# Fitting a nanobody to DNA polymerase III subunit delta

The surface this nanobody covers is made of helices and a neighbouring loop, with hydrophobic side chains lying among polar and charged ones. It belongs to the delta subunit of DNA polymerase III from Candidatus Gottesmanbacteria.

The target sequence, possibly a single domain: MIKTNITFIHGNDVAGSRKLLSDEKEKFPDHEIISLDGVNISISDLINAGDSISLFAPEKLIIVENFFKNKITKEKEELIKYLNSRMHKYLIIFWDNKEIDKKSLTRNFPNAKIICSSYPPLLFKFLDSIGCINSNLLISMFHDLIREKSTEVIFAMIVRQWRLLLIASDLGKPGLSKMAPWQIHKILKQARNFTFKKLFISYRQLLSIDIKIKNGQSPYSLEQLLDIFLLSL

The starting nanobody: QVQLVESGGGLVQAGGSLRLSCTASGRNLDFESEAWFRQAPGKEREFLATVIWENGYTYYMDSVKGRFTISRDKGKNTVYLQMDSLKPEDTAVYYCTAQKELFSTDDYWGQGTQVTVSS

Co-folded model of the target and the binder:
């Protein structure tokens, strides 16, 4: 099989994609790591980085960040053609802080290893459903989610959602001014399903769950504590 | 102060049934939830089922779902665990627990009741 020298890491779970990048770097402990800003990268930038001679480390790992941040320019198209014509010459990892369309990645980098770290769409449906559907249905969605993401990730997202609900309930639209209007409308509508008192008590419960897990003194797992939390809504 | 007392344990043949009771006594028995755990010899304590007092909703672990039923009697301050289709693997000390506030560190626990299921 032909071994690929190009890896593409992307996705909207930036913490996860950064971890994957770190893991890939660790596979090359003896390589000189050269980081390039991919936003306005040229063929010259790549050649200068990859072909330079270093007595310190004879092998190089090139990291290109945010290549797809802006629209693909003619110069980037030429860089893609250059890399595809010389796919074994450079050891390259691309990293983008957003999820890039899979068809676009396959078209531009047909021989690249592609790794995605993204939140599943069900996660946002689940978060939006809090207070809006029956607790047993909500718990069922939670259990579907833990098949795709760790319980710790889901817990962190529930806490983030509760902070938004508290702001919406206490301060209303002015407290949410940095969000897009459609996001503000959605959060305000969801918050109406709770009193501020209920939101505050539930937020304290989430803190207590975090303390129980971190102290290692809970007879419950995090999954079980979250089941009980969702059931209690 | 609150005390929880389990009862109804004993020896039963596989396929049989037992009904455990957990009766609370003392002051301020306004619990937010109650739950059952068990601990078999040499194993970690295992969560089984819970009931939420506010809405009456129940939740069961897969290992006991369909065989065990948790219920409550508000007038007697008692929570029950009906155990049907018992297996030798169900042999354990069964504990009830109650929480005045969900997820607080000050959970109340009973002393436990032995359930032994013979093959």
């Amino acid at each position: 099989m032909i071994k690929t020298n190009i890896t593409f890491i992307h996705g909207n779970d930036v913490a996860g994609s950064r971890k994957l990048l770190s893991d890939e770097k660790e596979k090359f402990p003896d390589h000189e790591i050269i980081s390039l800003d991919g936003v306005n990268i040229s063929i010259s930038d790549l050649i200068n980085a990859g072909d330079s001679i270093s007595l310190f480390a004879p092998e190089k790992l090139i990291i290109v960040e945010n290549f797809f941040k802006n629209k693909i320019t003619k110069e980037k198209e030429e860089l893609i053609k250059y890399l595809n014509s010389r796919m074994h010459k450079y050891l390259i990892i691309f990293w983008d802080n957003k999820e890039i369309d899979k068809k676009s990645l396959t078209r531009n980098f047909p021989n690249a290893k592609i790794i995605c770290s993204s939140y599943p769409p069900l996660l946002f449906k689940f978060l939006d459903s809090i207070g809006c559907i029956n607790s047993n249905l909500l718990i069922s969605m939670f259990h579907d989610l833990i098949r795709e993401k760790s319980t710790e990730v889901i817990f962190a997202m529930i806490v983030r959602q509760w902070r938004l609900l508290l702001i919406a309930s206490d301060l209303g639209k002015p407290g949410l001014s940095k969000m897009a209007p459609w996001q503000i409308h959605k959060i305000l509508k969801q918050a109406r399903n709770f009193t501020f008192k209920k939101l505050f008590i539930s937020y304290r419960q989430l803190l207590s769950i975090d303390i129980k897990i971190k102290n290692g003194q809970s007879p419950y797992s995090l999954e079980q504590l979250l089941d009980i939390f969702l059931l209690s809504l | 102060q609150v005390q929880l007392v389990e009862s109804g344990g004993g020896l039963v043949q596989a396929g049989g049934s037992l009904r455990l009771s957990c009766t609370a006594s003392g002051r301020n028995l306004d619990f937010e939830s109650e739950a059952w755990f068990r601990q078999a010899p040499g194993k970690e304590r295992e969560f089984l089922a819970t009931v939420i007092w506010e809405n009456g909703y129940t939740y069961y672990m897969d290992s006991v779902k369909g065989r065990f039923t948790i219920s409550r009697d508000k007038g007697k301050n008692t929570v029950y665990l009906q155990m049907d289709s018992l297996k030798p693997e169900d042999t354990a000390v069964y504990y009830c627990t109650a929480q005045k506030e969900l997820f607080s560190t000050d959970d109340y626990w009973g002393q436990g009741t032995q359930v032994t299921v013979s093959s």

Numbering runs sequentially along each chain and follows no antibody scheme. The binder's CDR2 loop lies against the target around L231, its CDR3 loop reaches I209 and K212, and its framework covers P219 and Y220. All structures and binding effects here are computed, not measured.

## 1. Positions 59 and 104

What happens with Y to N at position 59 and S to W at position 104? The pair is predicted to diminish binding. The binder's Y59 hydrogen-bonds to target H143 and D227, and its S104 backbone to target K212. The variant has no reliable pose, so its contacts are unknown, but asparagine may fall short or tryptophan crowd the loop.

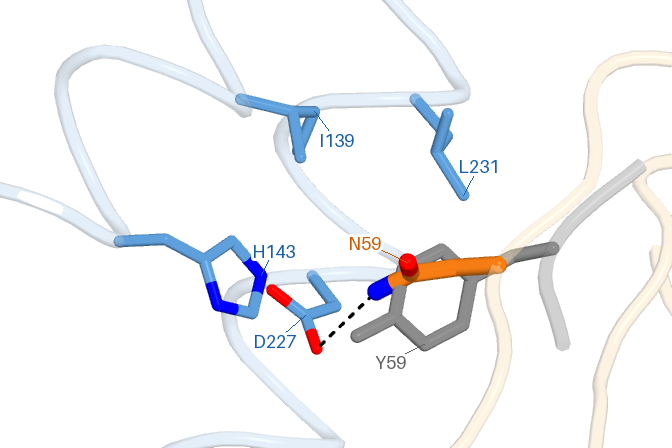
Y to N at position 59 near target H143 and D227, with the old side chain gray, the new one orange and target residues blue. Here and below, any dashes link polar atoms that lie close in one sampled model; a bond that most other predictions lack is treated as absent in the text.

## 2. Positions 52 and 55

How about I to L at position 52 with N to G at position 55? This design is far less likely to bind, by the model. In the running best, I52 rests on target L231 and S232, and N55 hydrogen-bonds to the L231 backbone. Glycine has no side chain to make that bond, though without a dependable pose either edit could be responsible.

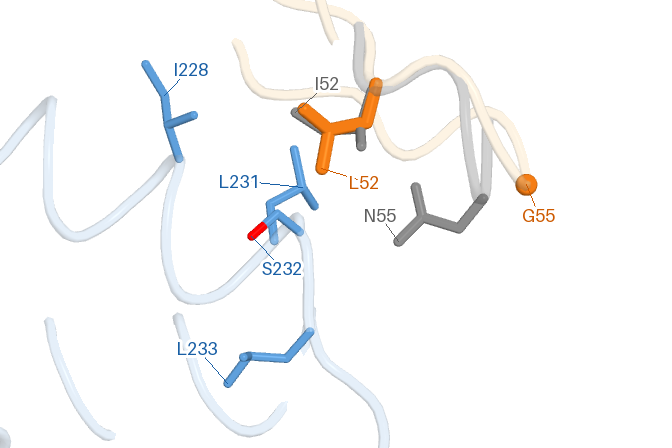
I to L at position 52 and N to G at position 55, overlaid on the earlier pose near target L231 and S232.

## 3. Positions 57 and 103

What follows from Y to L at position 57 and F to V at position 103? The variant underperforms in silico. The binder's Y57 lies against target S135 and L231, while F103 nestles among target Q205, I209, L225, I228 and F229. The new contacts are uncertain, but smaller side chains plausibly cover less of this surface.

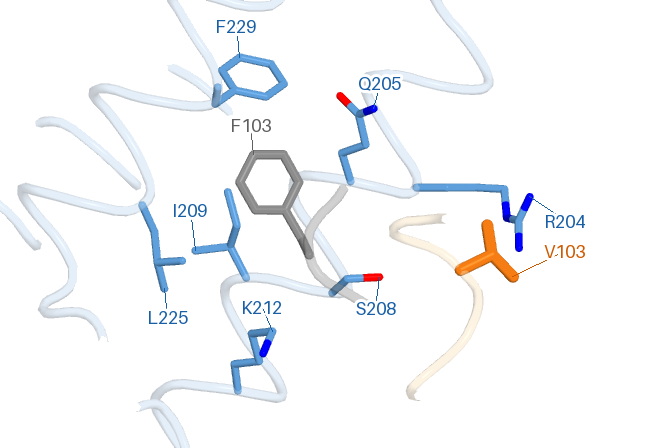
F to V at position 103, overlaid on the earlier pose near target I209, L225 and F229.

## 4. Positions 102 and 104

And L to F at position 102 with S to G at position 104? These edits are expected to hurt badly. The binder's L102 only grazes target Q205, I228 and S232, and glycine could in principle keep the backbone bond to target K212. No clear pose emerges, and the old contacts do not explain the loss.

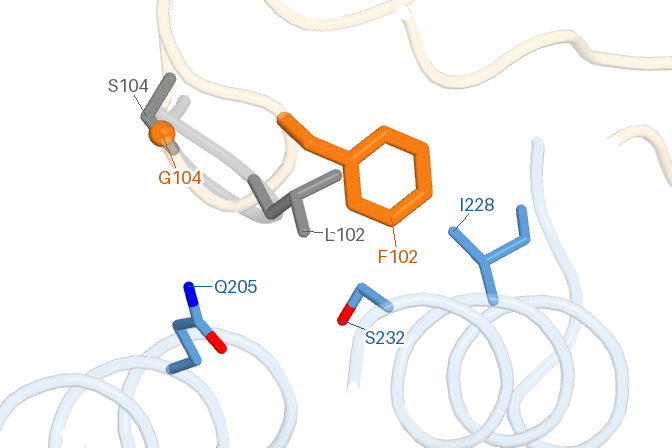
L to F at position 102 and S to G at position 104, with target Q205, I228 and S232.

## 5. Positions 52 and 105

What comes of I to L at position 52 with T to S at position 105? The pair is predicted to boost binding, and both edits enter the running best. L52 meets target L231 and S232 as isoleucine does, and S105 brushes target K212 as threonine does, so the contacts leave the gain unexplained. Since leucine is acceptable here, suspicion for round 2 shifts toward the glycine.

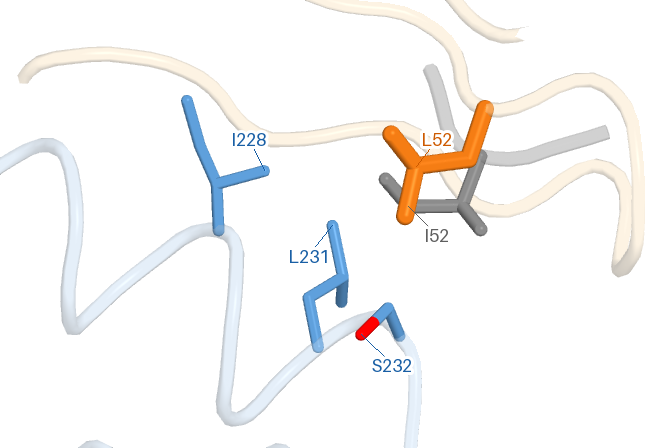
I to L at position 52, with target I228, L231 and S232.

## 6. Positions 52 and 103

Where do L to S at position 52 and F to S at position 103 lead? The design underperforms severely in silico and finds no settled pose. Small, polar serines probably cannot replace leucine against target L231 or phenylalanine in the hydrophobic patch around target I209, L225 and F229.

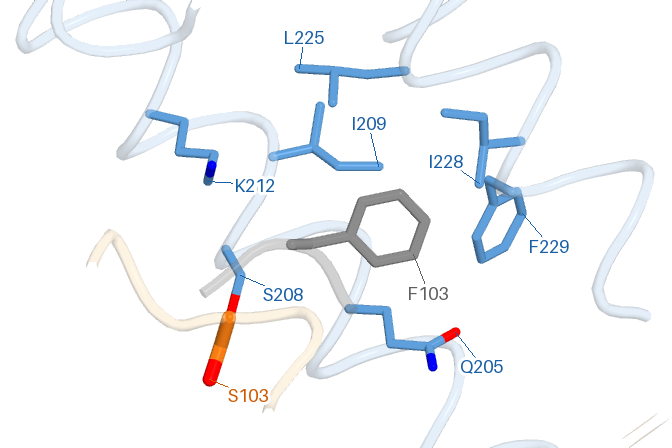
F to S at position 103, overlaid on the earlier pose near target I209, L225 and F229.

## 7. Positions 52 and 103

What about L to K at position 52 and F to H at position 103? By the model, binding becomes much less likely. The placement is unresolved, but lysine would bring charge beside target L231, and histidine a polar ring into the hydrophobic patch. Bulk alone seems insufficient.

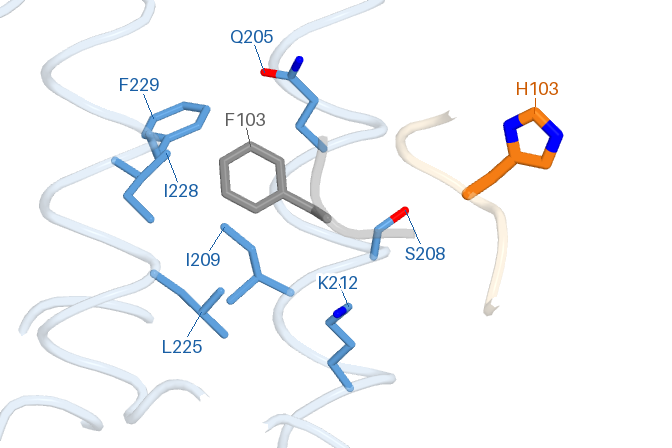
F to H at position 103, overlaid on the earlier pose near target I209, I228 and F229.

## 8. Positions 55 and 99

How do N to H at position 55 and Q to M at position 99 fare? They are predicted to diminish binding sharply. In the running best, N55 now only skims target L231 and S232, and Q99 in CDR3 skims target K212 and Y220. Such light contacts do not account for the drop, and the variant offers no trustworthy pose.

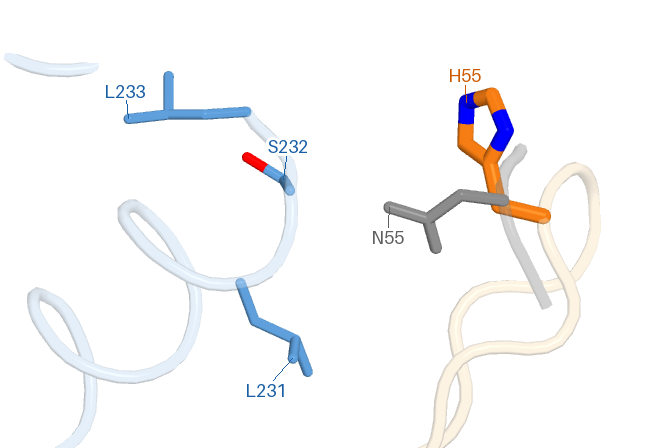
N to H at position 55, overlaid on the earlier pose near target L231, S232 and L233.

## 9. Positions 50 and 103

What would you expect of T to S at position 50 and F to Y at position 103? Together they are expected to hurt greatly. The binder's T50 sits against target I228, and serine lacks its methyl group, while tyrosine would add a hydroxyl to the hydrophobic patch. Either might spoil a close fit, though the new geometry is unknown.

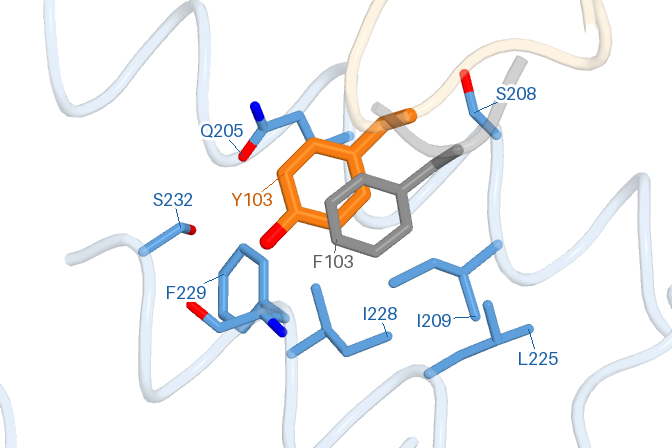
F to Y at position 103, overlaid on the earlier pose near target I209, L225 and F229.

## 10. Positions 52 and 102

And L to E at position 52 with L to M at position 102? The variant is far less likely to bind, by the model, and cannot be placed with confidence. Methionine replaces a marginal contact, whereas glutamate puts a charge where leucine covers target L231 and S232. That makes glutamate the likelier, though unproven, cause.

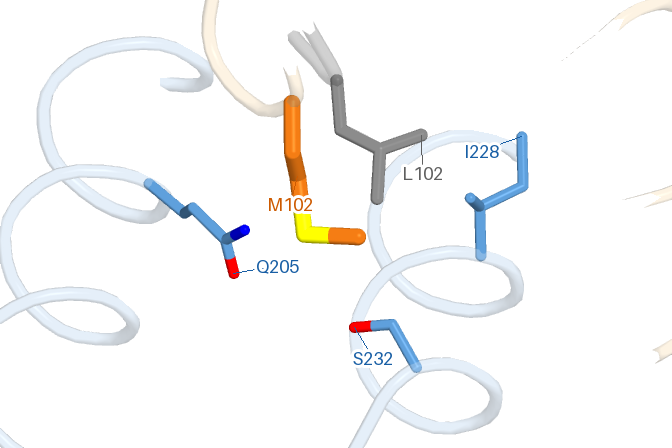
L to M at position 102, overlaid on the earlier pose near target Q205, I228 and S232.

## 11. Positions 52 and 104

What happens with L to I at position 52 and S to P at position 104? This pair underperforms by a wide margin in silico, with no firm pose. Isoleucine contacts target L231 and S232 in the starting design, which points toward proline. Its ring may distort the backbone through which S104 bonds to target K212.

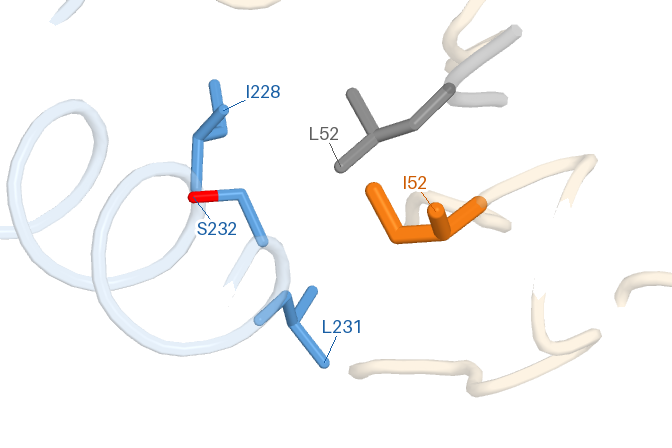
L to I at position 52, with target I228, L231 and S232.

## 12. Positions 52 and 104

How about L to E at position 52 with S to W at position 104? The edits are predicted to diminish binding greatly, and the new contacts are undetermined. Charge beside target L231 and bulk near target K212 may both contribute. Each edit appears in an earlier setback, but never alone.

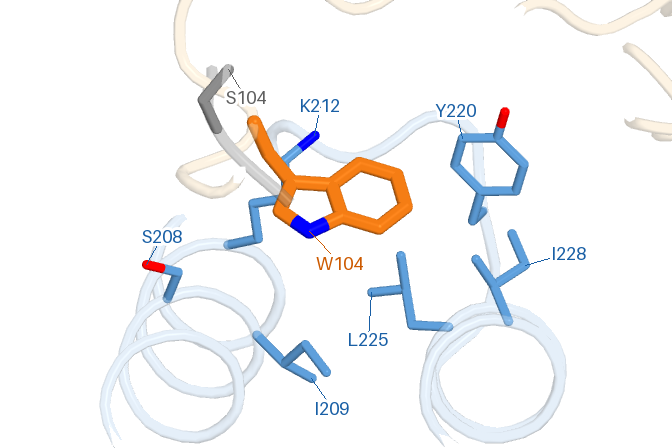
S to W at position 104, overlaid on the earlier pose near target K212, Y220 and L225.

## 13. Positions 52 and 103

What do L to F at position 52 and F to H at position 103 bring? They are expected to hurt severely, and no convincing pose results. Position 52 stays hydrophobic, but a ring may fit poorly against target L231. Histidine, as in round 7, may be too polar for the patch F103 occupies.

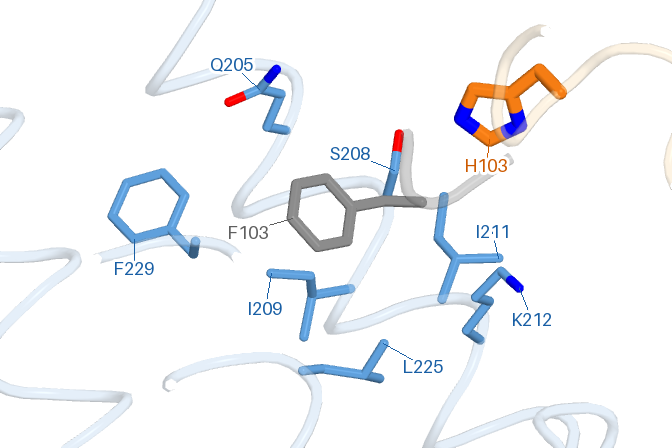
F to H at position 103, overlaid on the earlier pose near target I209, L225 and F229.

## 14. Positions 29 and 33

What of two CDR1 edits, L to T at position 29 and S to L at position 33? The design outperforms the running best in silico and replaces it. Position 29 makes no lasting target contact before or after, but L33 reaches target I228, where serine makes none. This added hydrophobic contact plausibly helps, although the edits are not separated.

CDR3 adjusts too: the backbone bond to target K212 passes from S104 to F103 and S105, and the binder's D107 settles against target P219.

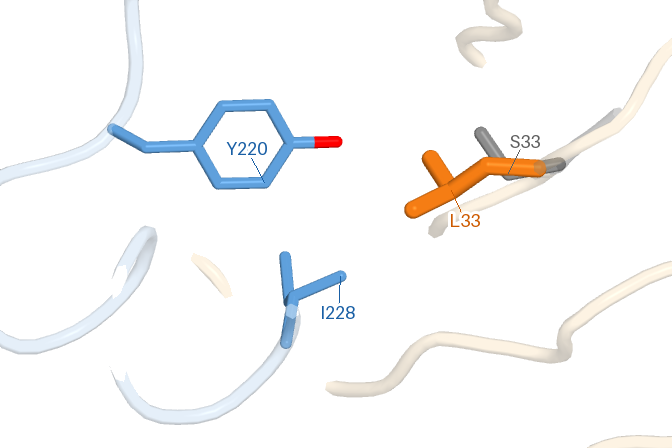
S to L at position 33, with target Y220 and I228.

## 15. Positions 57 and 107

Where do Y to K at position 57 and D to Y at position 107 lead? The variant is more likely to bind, by the model, and both edits are kept. K57 retains the contact with target L231 and adds a hydrogen bond to target S135. Y107 gives up aspartate's salt bridge to target K212 and lies against target P219 and Y220, natural partners for an aromatic ring.

The binder's D106 takes over the salt bridge, which may make the exchange affordable, while F103 loses its backbone bond to K212.

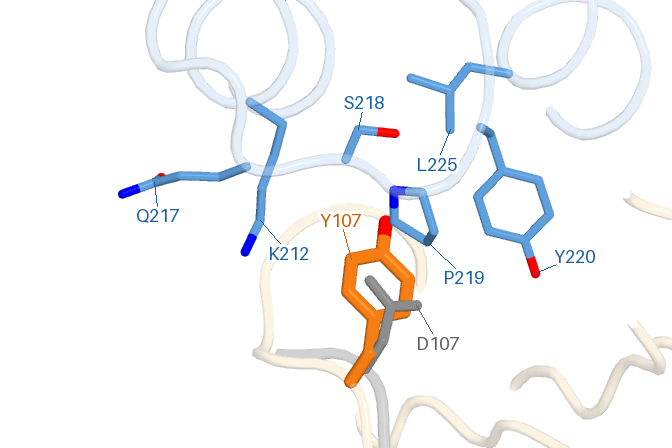
D to Y at position 107, with target K212, P219 and Y220.

## 16. Positions 52 and 57

What follows from L to W at position 52 and K to E at position 57? They are predicted to diminish binding steeply, so the running best stands. W52 keeps target S232 but loses L231, while E57 loses the bond to target S135 and hardly reaches L231.

The binder's Y59 gains contact with L231 but drops its bond to target H143, and its M61 meets target Q224. These additions apparently cannot offset the disruption of CDR2.

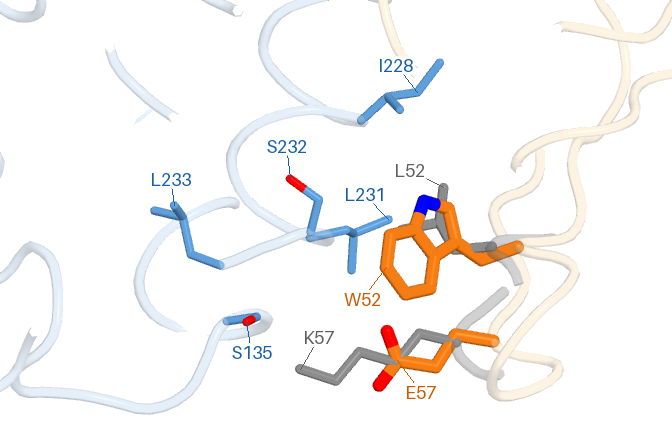
L to W at position 52 and K to E at position 57, with target S135, L231 and S232.

## What does this target want?

The best design comes from round 15 and is far more likely to bind than the start, by the model. It carries T29, L33, L52, K57, S105 and Y107.

Its sequence: QVQLVESGGGLVQAGGSLRLSCTASGRNTDFELEAWFRQAPGKEREFLATVLWENGKTYYMDSVKGRFTISRDKGKNTVYLQMDSLKPEDTAVYYCTAQKELFSSDYYWGQGTQVTVSS

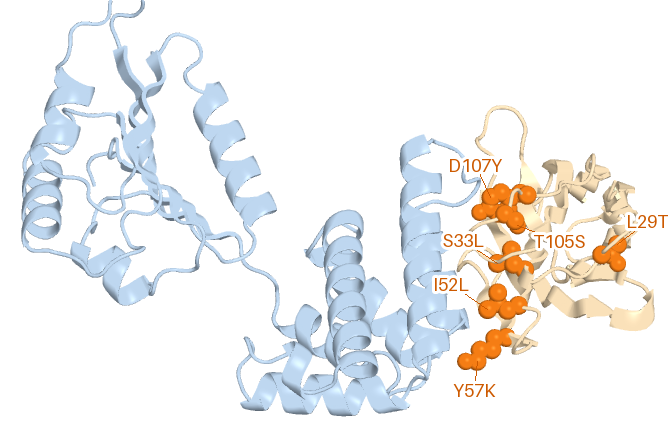
The whole final complex, with the target pale blue, the binder pale orange and side chains that differ from the start as orange spheres.

The predictions favor a hydrophobic centre: phenylalanine at binder position 103 among target I209, L225 and F229, leucine at 33 and threonine at 50 on target I228, and leucine at 52 on target L231. They also favor aromatic cover for target P219 and Y220, supplied by the binder's F37, F47, Y107 and W109.

Around that centre, the favored design pairs polar groups: K57 with target S135, Y59 with target H143 and D227, and both D106 and the S105 backbone with target K212.

The predictions disfavor designs that replace F103, put polar, charged or aromatic residues at 52, place glycine, proline or tryptophan at 104, alter N55, or make 57 acidic. Because the edits all come in pairs, these preferences are inferences from combinations.